# Fitting a helical minibinder to a LiaF domain

A phenylalanine sits on a loop near the end of the target chain, offering a broad, greasy ring for a binder to lean on. The target is a LiaF domain-containing protein from an unclassified Mucilaginibacter, and the sequence here may be just one domain of it.

Target: MTDNYINTTAIFGEVKKHILSKDFQFGQLTNVFGKTTVDFSNADINGAVILDSTQLFGEIRIKVPADWHVISEVTNIFMIVDDIRRNPYVNIDNHKTLILRGVGIFASIKIID

Starting minibinder, 71 residues: NGEDILKLQKEFKEFAKELAEEIKEEYEELDGEERKEFKAEVAEEMLEIGLEFAKLLLEEEEKEKKEKKKN

Backbone model:
Amino acid sequence: MTDNYINTTAIFGEVKKHILSKDFQFGQLTNVFGKTTVDFSNADINGAVILDSTQLFGEIRIKVPADWHVISEVTNIFMIVDDIRRNPYVNIDNHKTLILRGVGIFASIKIID
Amino acid sequence: NGEDILKLQKEFKEFAKELAEEIKEEYEELDGEERKEFKAEVAEEMLEIGLEFAKLLLEEEEKEKKEKKKN
């Protein structure tokens, strides 16, 4: 059961999603009064892909391989978007990029390893 | 059904983006004390909006569960 596309919703709770696709294409996350974790540790992408989130009063944690670039294009107010991966010296000239889009109000997104 | 959930999610996302930009513009025009009061007012309004959106999403999820059981 390998999905290249995901759409997750967390409402007053916690949702954890492990991505197993080796050609992940697109994700949409909705988080209202909740916590969402998306784990790309065993996933792969070919080029740039979008993870589009909508959050109110929530937290999203994304486990991202060290050799992927992460770019934030989220529209936000009262929100933190922070990449706290512990491997700062990985300089890989690759094409693997996770683009964070969407909107967040009173929320956070944390990129972890 | 799944189409209703996707439409609700899309409409809310677009609404939330416009709202976030309006909130940001007004917030930037205020000073420290006014910002604190404004943020508290926005938080209260967003709680009400979030609860309404959450209720709508939960209702659509319950409808989808019923349809799957019937099939």
């Amino acid at each position: 059961m390998t999905d290249n596309y995901i759409n997750t919703t967390a409402i007053f709770g916690e949702v954890k999603k492990h991505i197993l696709s080796k050609d992940f294409q697109f994700g949409q996350l909705t988080n209202v009064f909740g916590k969402t974790t998306v784990d790309f540790s065993n996933a792969d992408i070919n080029g740039a892909v979008i993870l589009d989130s909508t959050q109110l009063f929530g937290e999203i944690r994304i486990k991202v391989p060290a050799d992927w670039h992460v770019i934030s294009e989220v529209t936000n107010i009262f929100m933190i978007v922070d990449d706290i991966r512990r491997n700062p010296y990985v300089n890989i000239d690759n094409h693997k990029t996770l683009i964070l889009r969407g909107v967040g109000i009173f929320a956070s997104i944390k990129i972890i390893d | 059904n799944g189409e209703d959930i996707l439409k609700l999610q899309k409409e809310f996302k677009e609404f939330a983006k416009e709202l976030a930009e309006e909130i940001k513009e007004e917030y930037e025009e205020l000073d420290g004390e006014e910002r604190k009061e404004f943020k508290a007012e926005v938080a209260e309004e967003m709680l009400e909006i979030g609860l309404e959106f959450a209720k709508l999403l939960l209702e659509e999820e319950e409808k989808e569960k019923k349809e799957k059981k019937k099939n």

That residue, F106, belongs to a group of loop phenylalanines with the target's F12, F33, F57 and F78. Beside them, strands present a mix of hydrophobic and polar side chains, and the binder was modelled with two helices against this surface. All structures and outcomes here reflect a prediction model's judgment of the interface, and none was measured in a lab.

A script chose the mutations, always in the binder. Each step was built on, and compared with, the best design so far, called the parent sequence.

## The polar strand edge and the F78–F106 loops

Step 1 changed L to A at position 6 and Q to A at position 9, both in helix 1. L6 had grazed the target's N7, while Q9 hydrogen-bonded to N7 and T9. Predicted affinity decreased sharply, and the model could no longer place the binder reliably. Alanine's side chain cannot hydrogen-bond, so losing Q9 was the likelier cause, though the two mutations were not separated.

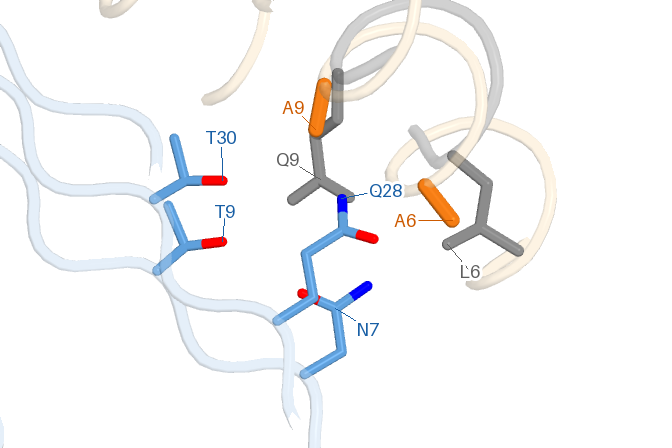
Q to A at position 9 and L to A at position 6, overlaid on the parent's pose near target N7, T9, Q28 and T30, with old side chains gray, new ones orange and target residues blue. Here and below, any dashes link polar atoms that lie close in one sampled model; a bond that most other predictions lack is treated as absent in the text.

Step 2 swapped K to N at position 17 and K to V at position 39. K17 had rested on the target's G102 and V103, and K39, in helix 2, on F78 and F106. The pair was computed to be strongly unfavorable, leaving no dependable pose. Lysine has a long hydrocarbon stem beneath its charge, and the shorter replacements may have lacked that reach.

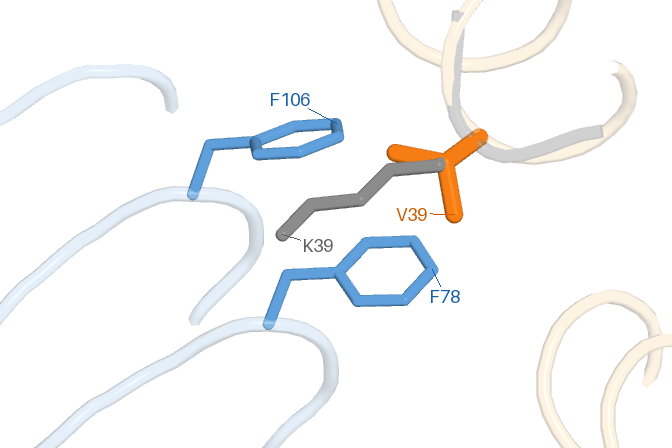
K to V at position 39, beside target F78 and F106.

In step 3, K to R at position 39 came with L to Y at position 58, where leucine had touched the target's I11. This was predicted to diminish binding. R39 still lay against F78 and F106, but Y58 made no lasting contact, which pointed tentatively to position 58.

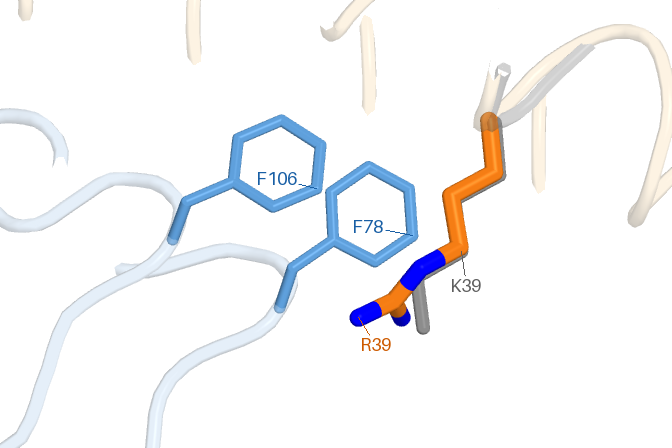
K to R at position 39, with target F78 and F106.

## The central strands and their flanking loops

Step 4 introduced F to T at position 12 and V to I at position 42. The binder's F12 had covered target T54 and L56, and V42 had met F106. Predicted affinity decreased steeply, and the binder's placement became uncertain. Trading a large ring for a small polar side chain probably uncovered the strand, although the bulkier isoleucine could have contributed.

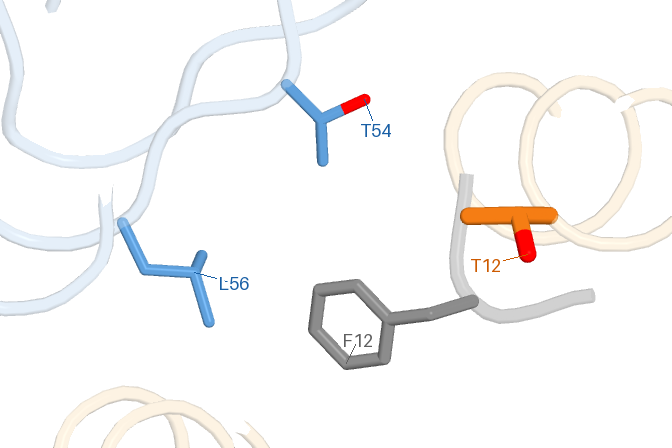
F to T at position 12, overlaid on the parent's pose by target T54 and L56.

Step 5 tried K to L at position 24 and K to D at position 39, replacing lysines that lay on target I77 and on F78 and F106, respectively. The result was computed to be highly unfavorable, with no trustworthy complex. A short, charged aspartate seemed a poor partner for aromatic rings, but the leucine's share was unknown.

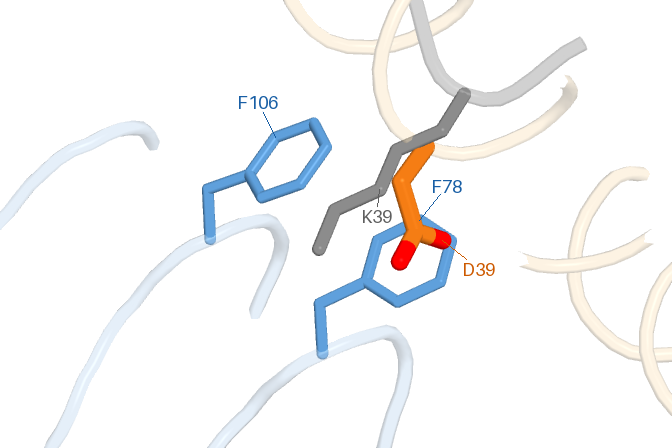
K to D at position 39, next to target F78 and F106.

Step 6 combined A to E at position 16 with E to R at position 61. A16 had sat against the target's V103, while E61 only brushed T9 and I11. The mutations were predicted to diminish binding greatly, and no clear pose emerged. Burying a carboxylate against valine would be costly, making position 16 the more plausible source.

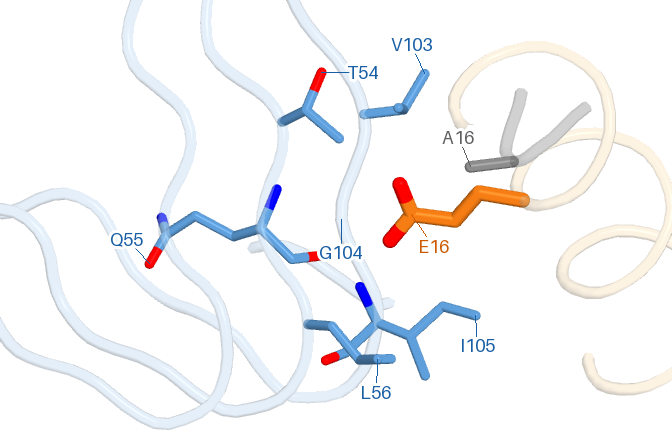
A to E at position 16, among target T54, L56, V103 and I105.

Step 7 made V to E at position 42 and M to G at position 46. V42 had touched target F106, and M46 had spanned L56, F57 and I105. Predicted affinity decreased drastically, and the model lost confidence in the complex. Either mutation could explain it: glutamate put charge by a ring, while glycine removed a central side chain and tends to loosen helices.

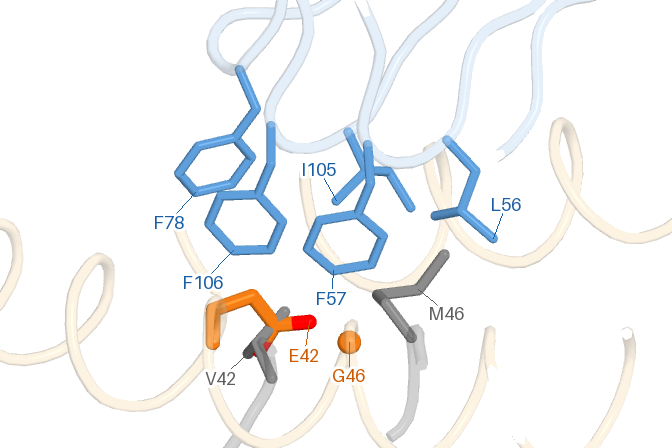
V to E at position 42 and M to G at position 46, facing target L56, F57, F78, I105 and F106.

Step 8 paired F to I at position 12, the ring over target T54 and L56, with A to D at position 54, which had rested on the target's own F12. This was computed to be very unfavorable, without a reliable pose. Isoleucine, like threonine earlier, may have covered too little surface, or aspartate may have been ill suited to the target's ring.

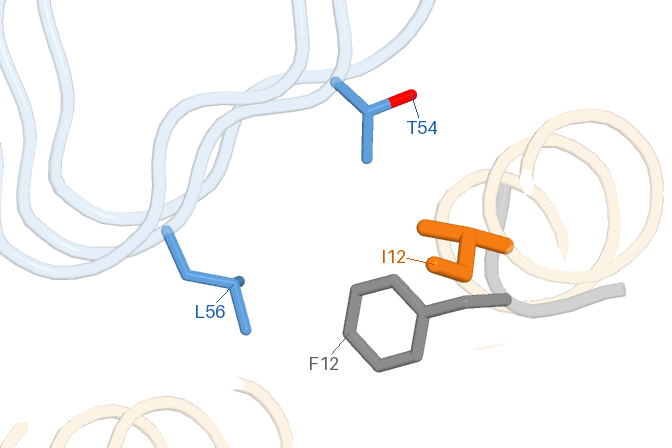
F to I at position 12, overlaid on the parent's pose near target T54 and L56.

## Along the helices, from T9 to T75

Step 9 changed L to M at position 47 and L to Y at position 57. L47 had leaned on target F33 and F57, and L57 on I11. Predicted affinity increased, and the variant became the parent sequence. M47 kept the same partners, while Y57 lay against I11 and T9 and hydrogen-bonded to T9. The binder's F12 also reached target V32, though L58 left I11. A ring tipped with a hydroxyl plausibly suited this half-greasy, half-polar strand, but the tyrosine was never tested alone.

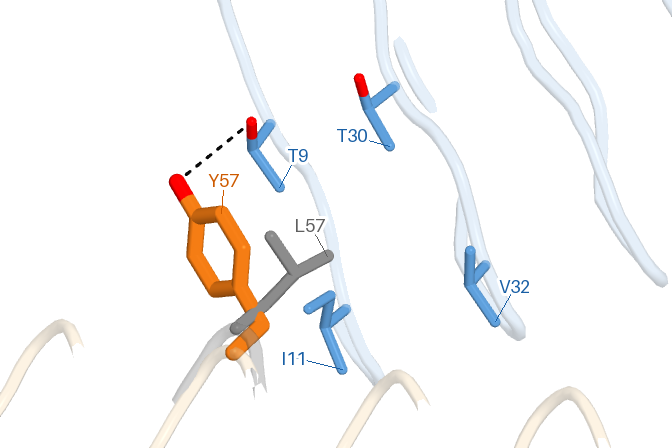
L to Y at position 57, with target T9, I11, T30 and V32.

Step 10 brought A to L at position 16, on target V103, and E to K at position 21, which had scarcely reached T75. Together they were predicted to boost binding, and both joined the parent sequence. L16 stayed on V103, K21 settled against T75, and the binder's K13 picked up T54, while M46 lost a contact with F106. Leucine may have filled hydrophobic space that suited glutamate poorly, and lysine's stem may have added coverage; the credit could not be divided.

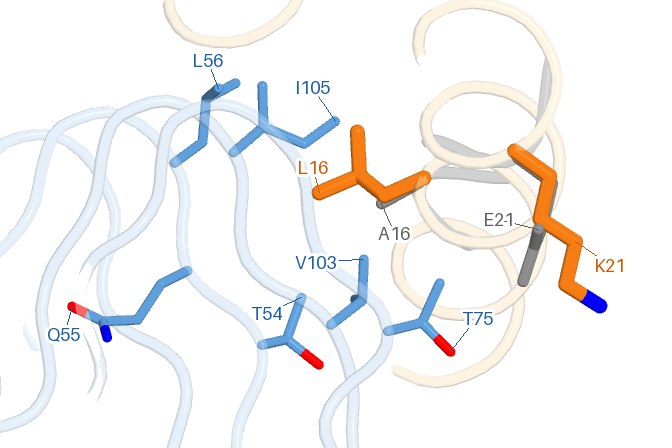
A to L at position 16 and E to K at position 21, near target L56, T75, V103 and I105.

## The rims by N7 and F106

Step 11 tested Q to K at position 9, the hydrogen-bond partner of target N7 and T9, and A to K at position 43, which touched F106. Predicted affinity was essentially unchanged, so the parent sequence stayed. K9 kept the hydrogen bonds and reached T30, and K43 extended to the target's F57. Lysine could apparently stand in for glutamine as a donor.

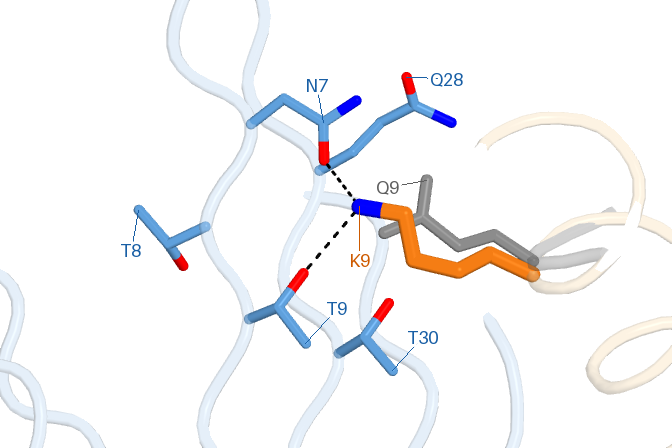
Q to K at position 9, beside target N7, T9, Q28 and T30.

Step 12 repeated A to K at position 43, by target F106, now with K to N at position 70, which had no stable contact. The pair was computed to be neutral and was not kept. K43 again met F57 and F106, and N70 stayed clear of the target. Perhaps the extra packing only offset the cost of bringing a charge near the rings.

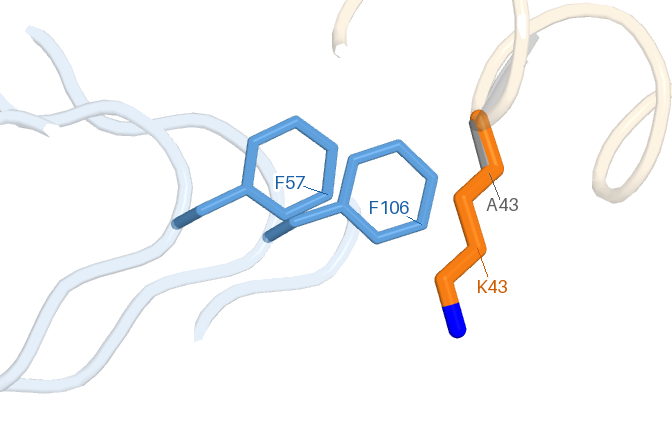
A to K at position 43, against target F57 and F106.

Step 13 joined Q to K at position 9 with A to R at position 43, again replacing the partners of target N7 and T9 and of F106. Predicted binding held about level, and the parent sequence remained. K9 behaved as before, R43 touched F57 and F106, and the binder's M46 regained F106, but Y57 lost its hydrogen bond to T9. These shifts may have cancelled.

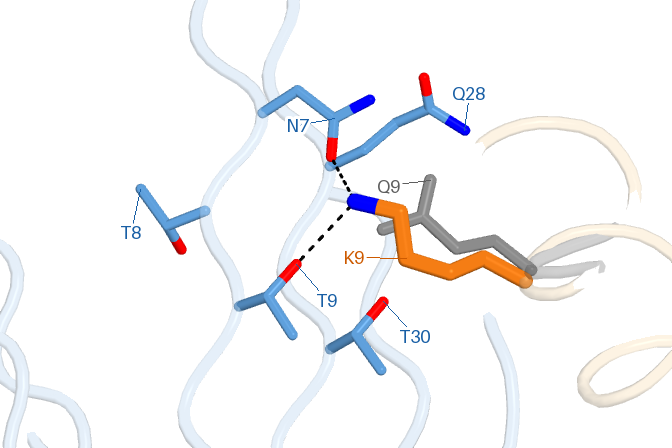
Q to K at position 9, with target N7, T8, T9, Q28 and T30.

In step 14, A to K at position 43, over target F106, accompanied E to D at position 45, a residue off the interface. Predicted affinity showed no real change, and neither was adopted. K43 reached both F57 and F106, M46 touched F106, and D45 made no steady contact. Position 43 seemed to have room for a flexible chain without rewarding it.

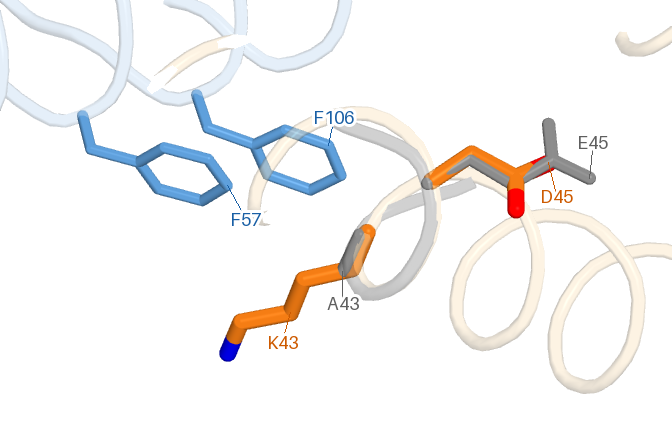
A to K at position 43 and E to D at position 45, near target F57 and F106.

## Close packing over I105 and the F12–F33 loops

Step 15 changed A to L at position 20, against target I105, and K to F at position 39, against F78 and F106. This was predicted to diminish binding severely, and the pose became unreliable. Leucine may have overfilled a gap sized for alanine. Alternatively, position 39 may have preferred lysine, since every variant replacing it fell short, always with a second mutation present.

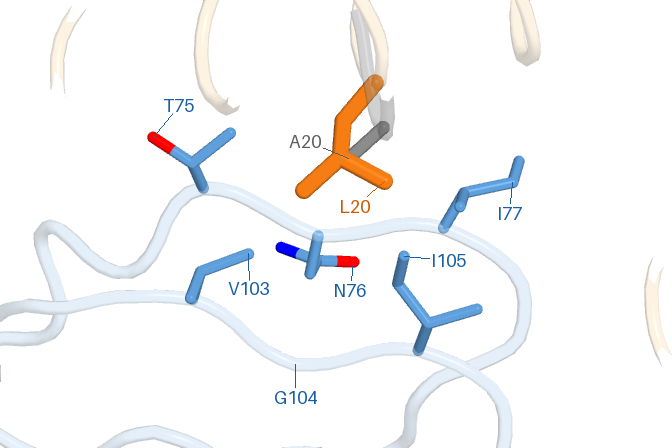
A to L at position 20, overlaid on the parent's pose among target T75, I77, V103 and I105.

Step 16 made I to F at position 49, which had no regular target partner, and A to L at position 54, which sat on the target's F12. The combination was computed to be unfavorable. F49 only grazed L56, L54 touched I11 and F12, and the binder's F12 picked up L56. However, Q9 lost its bond to N7, Y57 its bond to T9, and F53 its contact with T30, suggesting that added bulk nudged the helices out of place.

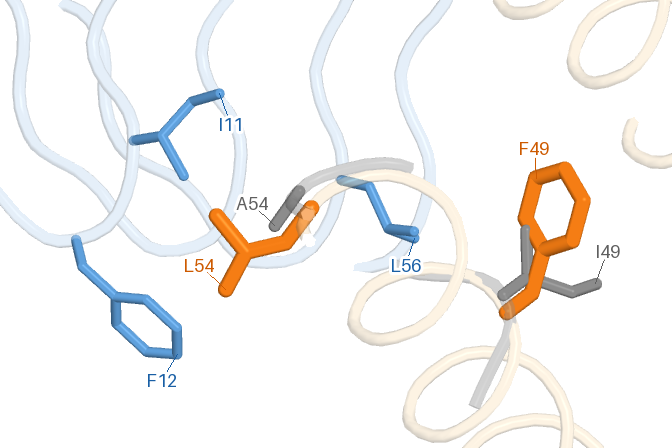
I to F at position 49 and A to L at position 54, with target I11, F12 and L56.

Step 17 introduced F to I at position 53, which had covered target T30 and V32, and A to M at position 54, on target F12. Predicted affinity decreased. I53 hardly reached V32, and M54 met I11 instead of F12. The binder's F12 gained T30, but L51 left the target's F12 and Y57 lost its hydrogen bond. A missing ring and crowding at position 54 were both plausible causes.

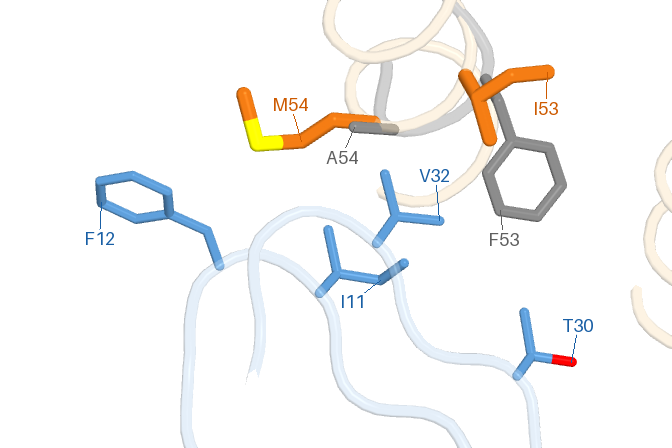
F to I at position 53 and A to M at position 54, facing target I11, F12, T30 and V32.

Step 18 tried A to W at position 43, on target F106, and G to F at position 50, where glycine had skimmed V32, F33 and L56. The pair was computed to be strongly unfavorable. Yet W43 touched F57 and F106, and F50 contacted target F12, V32, F33, L56 and F57. Helix 1 changed partners: L16 moved from V103 to T54, A20 met V103 and K17 formed a salt bridge with D52, while Q9 lost N7 and the binder's F12 lost T54. The new rings probably acted as wedges, disturbing the wider fit.

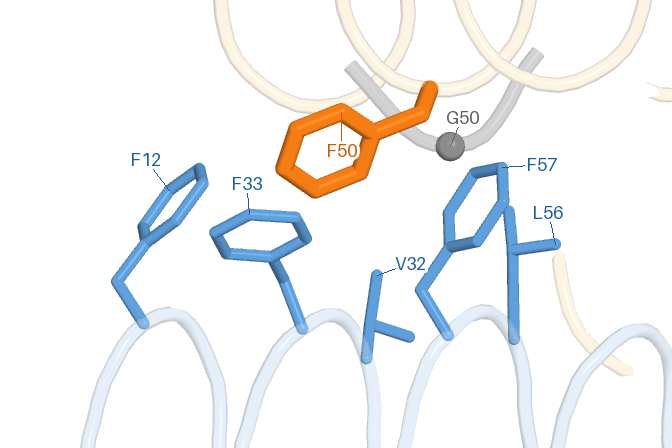
G to F at position 50, amid target F12, V32, F33, L56 and F57.

## The G102 and F78 loops

Step 19 changed K to E at position 17, which had lain on target G102 and V103, and I to V at position 23, on I77 and F78. The mutations were predicted to diminish binding. E17 kept only V103, V23 retained both partners, and the binder's V42 gained F78. Shorter side chains may have packed less well, and glutamate may have been repelled by the target's nearby D52.

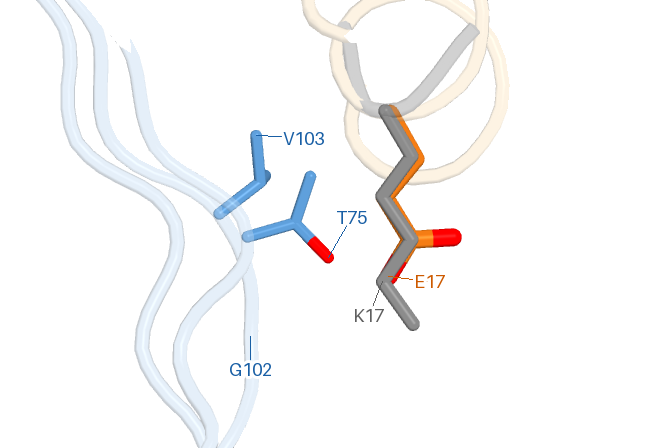
K to E at position 17, near target T75, G102 and V103.

## What this target wants

The best design came from step 10 and carried A to L at position 16, E to K at position 21, L to M at position 47 and L to Y at position 57. Its predicted affinity was far above the start's, with a confidently modelled interface.

Best design: NGEDILKLQKEFKEFLKELAKEIKEEYEELDGEERKEFKAEVAEEMMEIGLEFAKLYLEEEEKEKKEKKKN

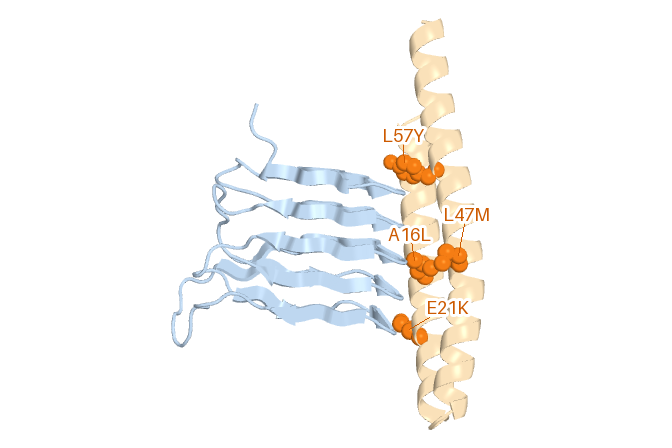
The whole final complex, with the target pale blue, the binder pale orange and side chains that differ from the start as orange spheres.

Because mutations came in pairs, preferences at single positions remain inferences. The predictions favored a hydrophobic center: binder phenylalanines at positions 12 and 53 over the strands, L16 on target V103, and V42, M46, M47 and L51 against the loop rings. At the polar edge they favored a hydrogen-bond donor at position 9, glutamine or lysine, and tyrosine at 57. Around the rim, the best design used K13 for a salt bridge to target D52 and laid the long stems of K17, K21, K24 and K39 on the surface.

The predictions also favored keeping binder A20, G50 and A54 small, while position 43 tolerated lysine or arginine without gain. They argued against acidic side chains on hydrophobic patches, against trimming the central residues, and against large rings where the helices already sat close to the target.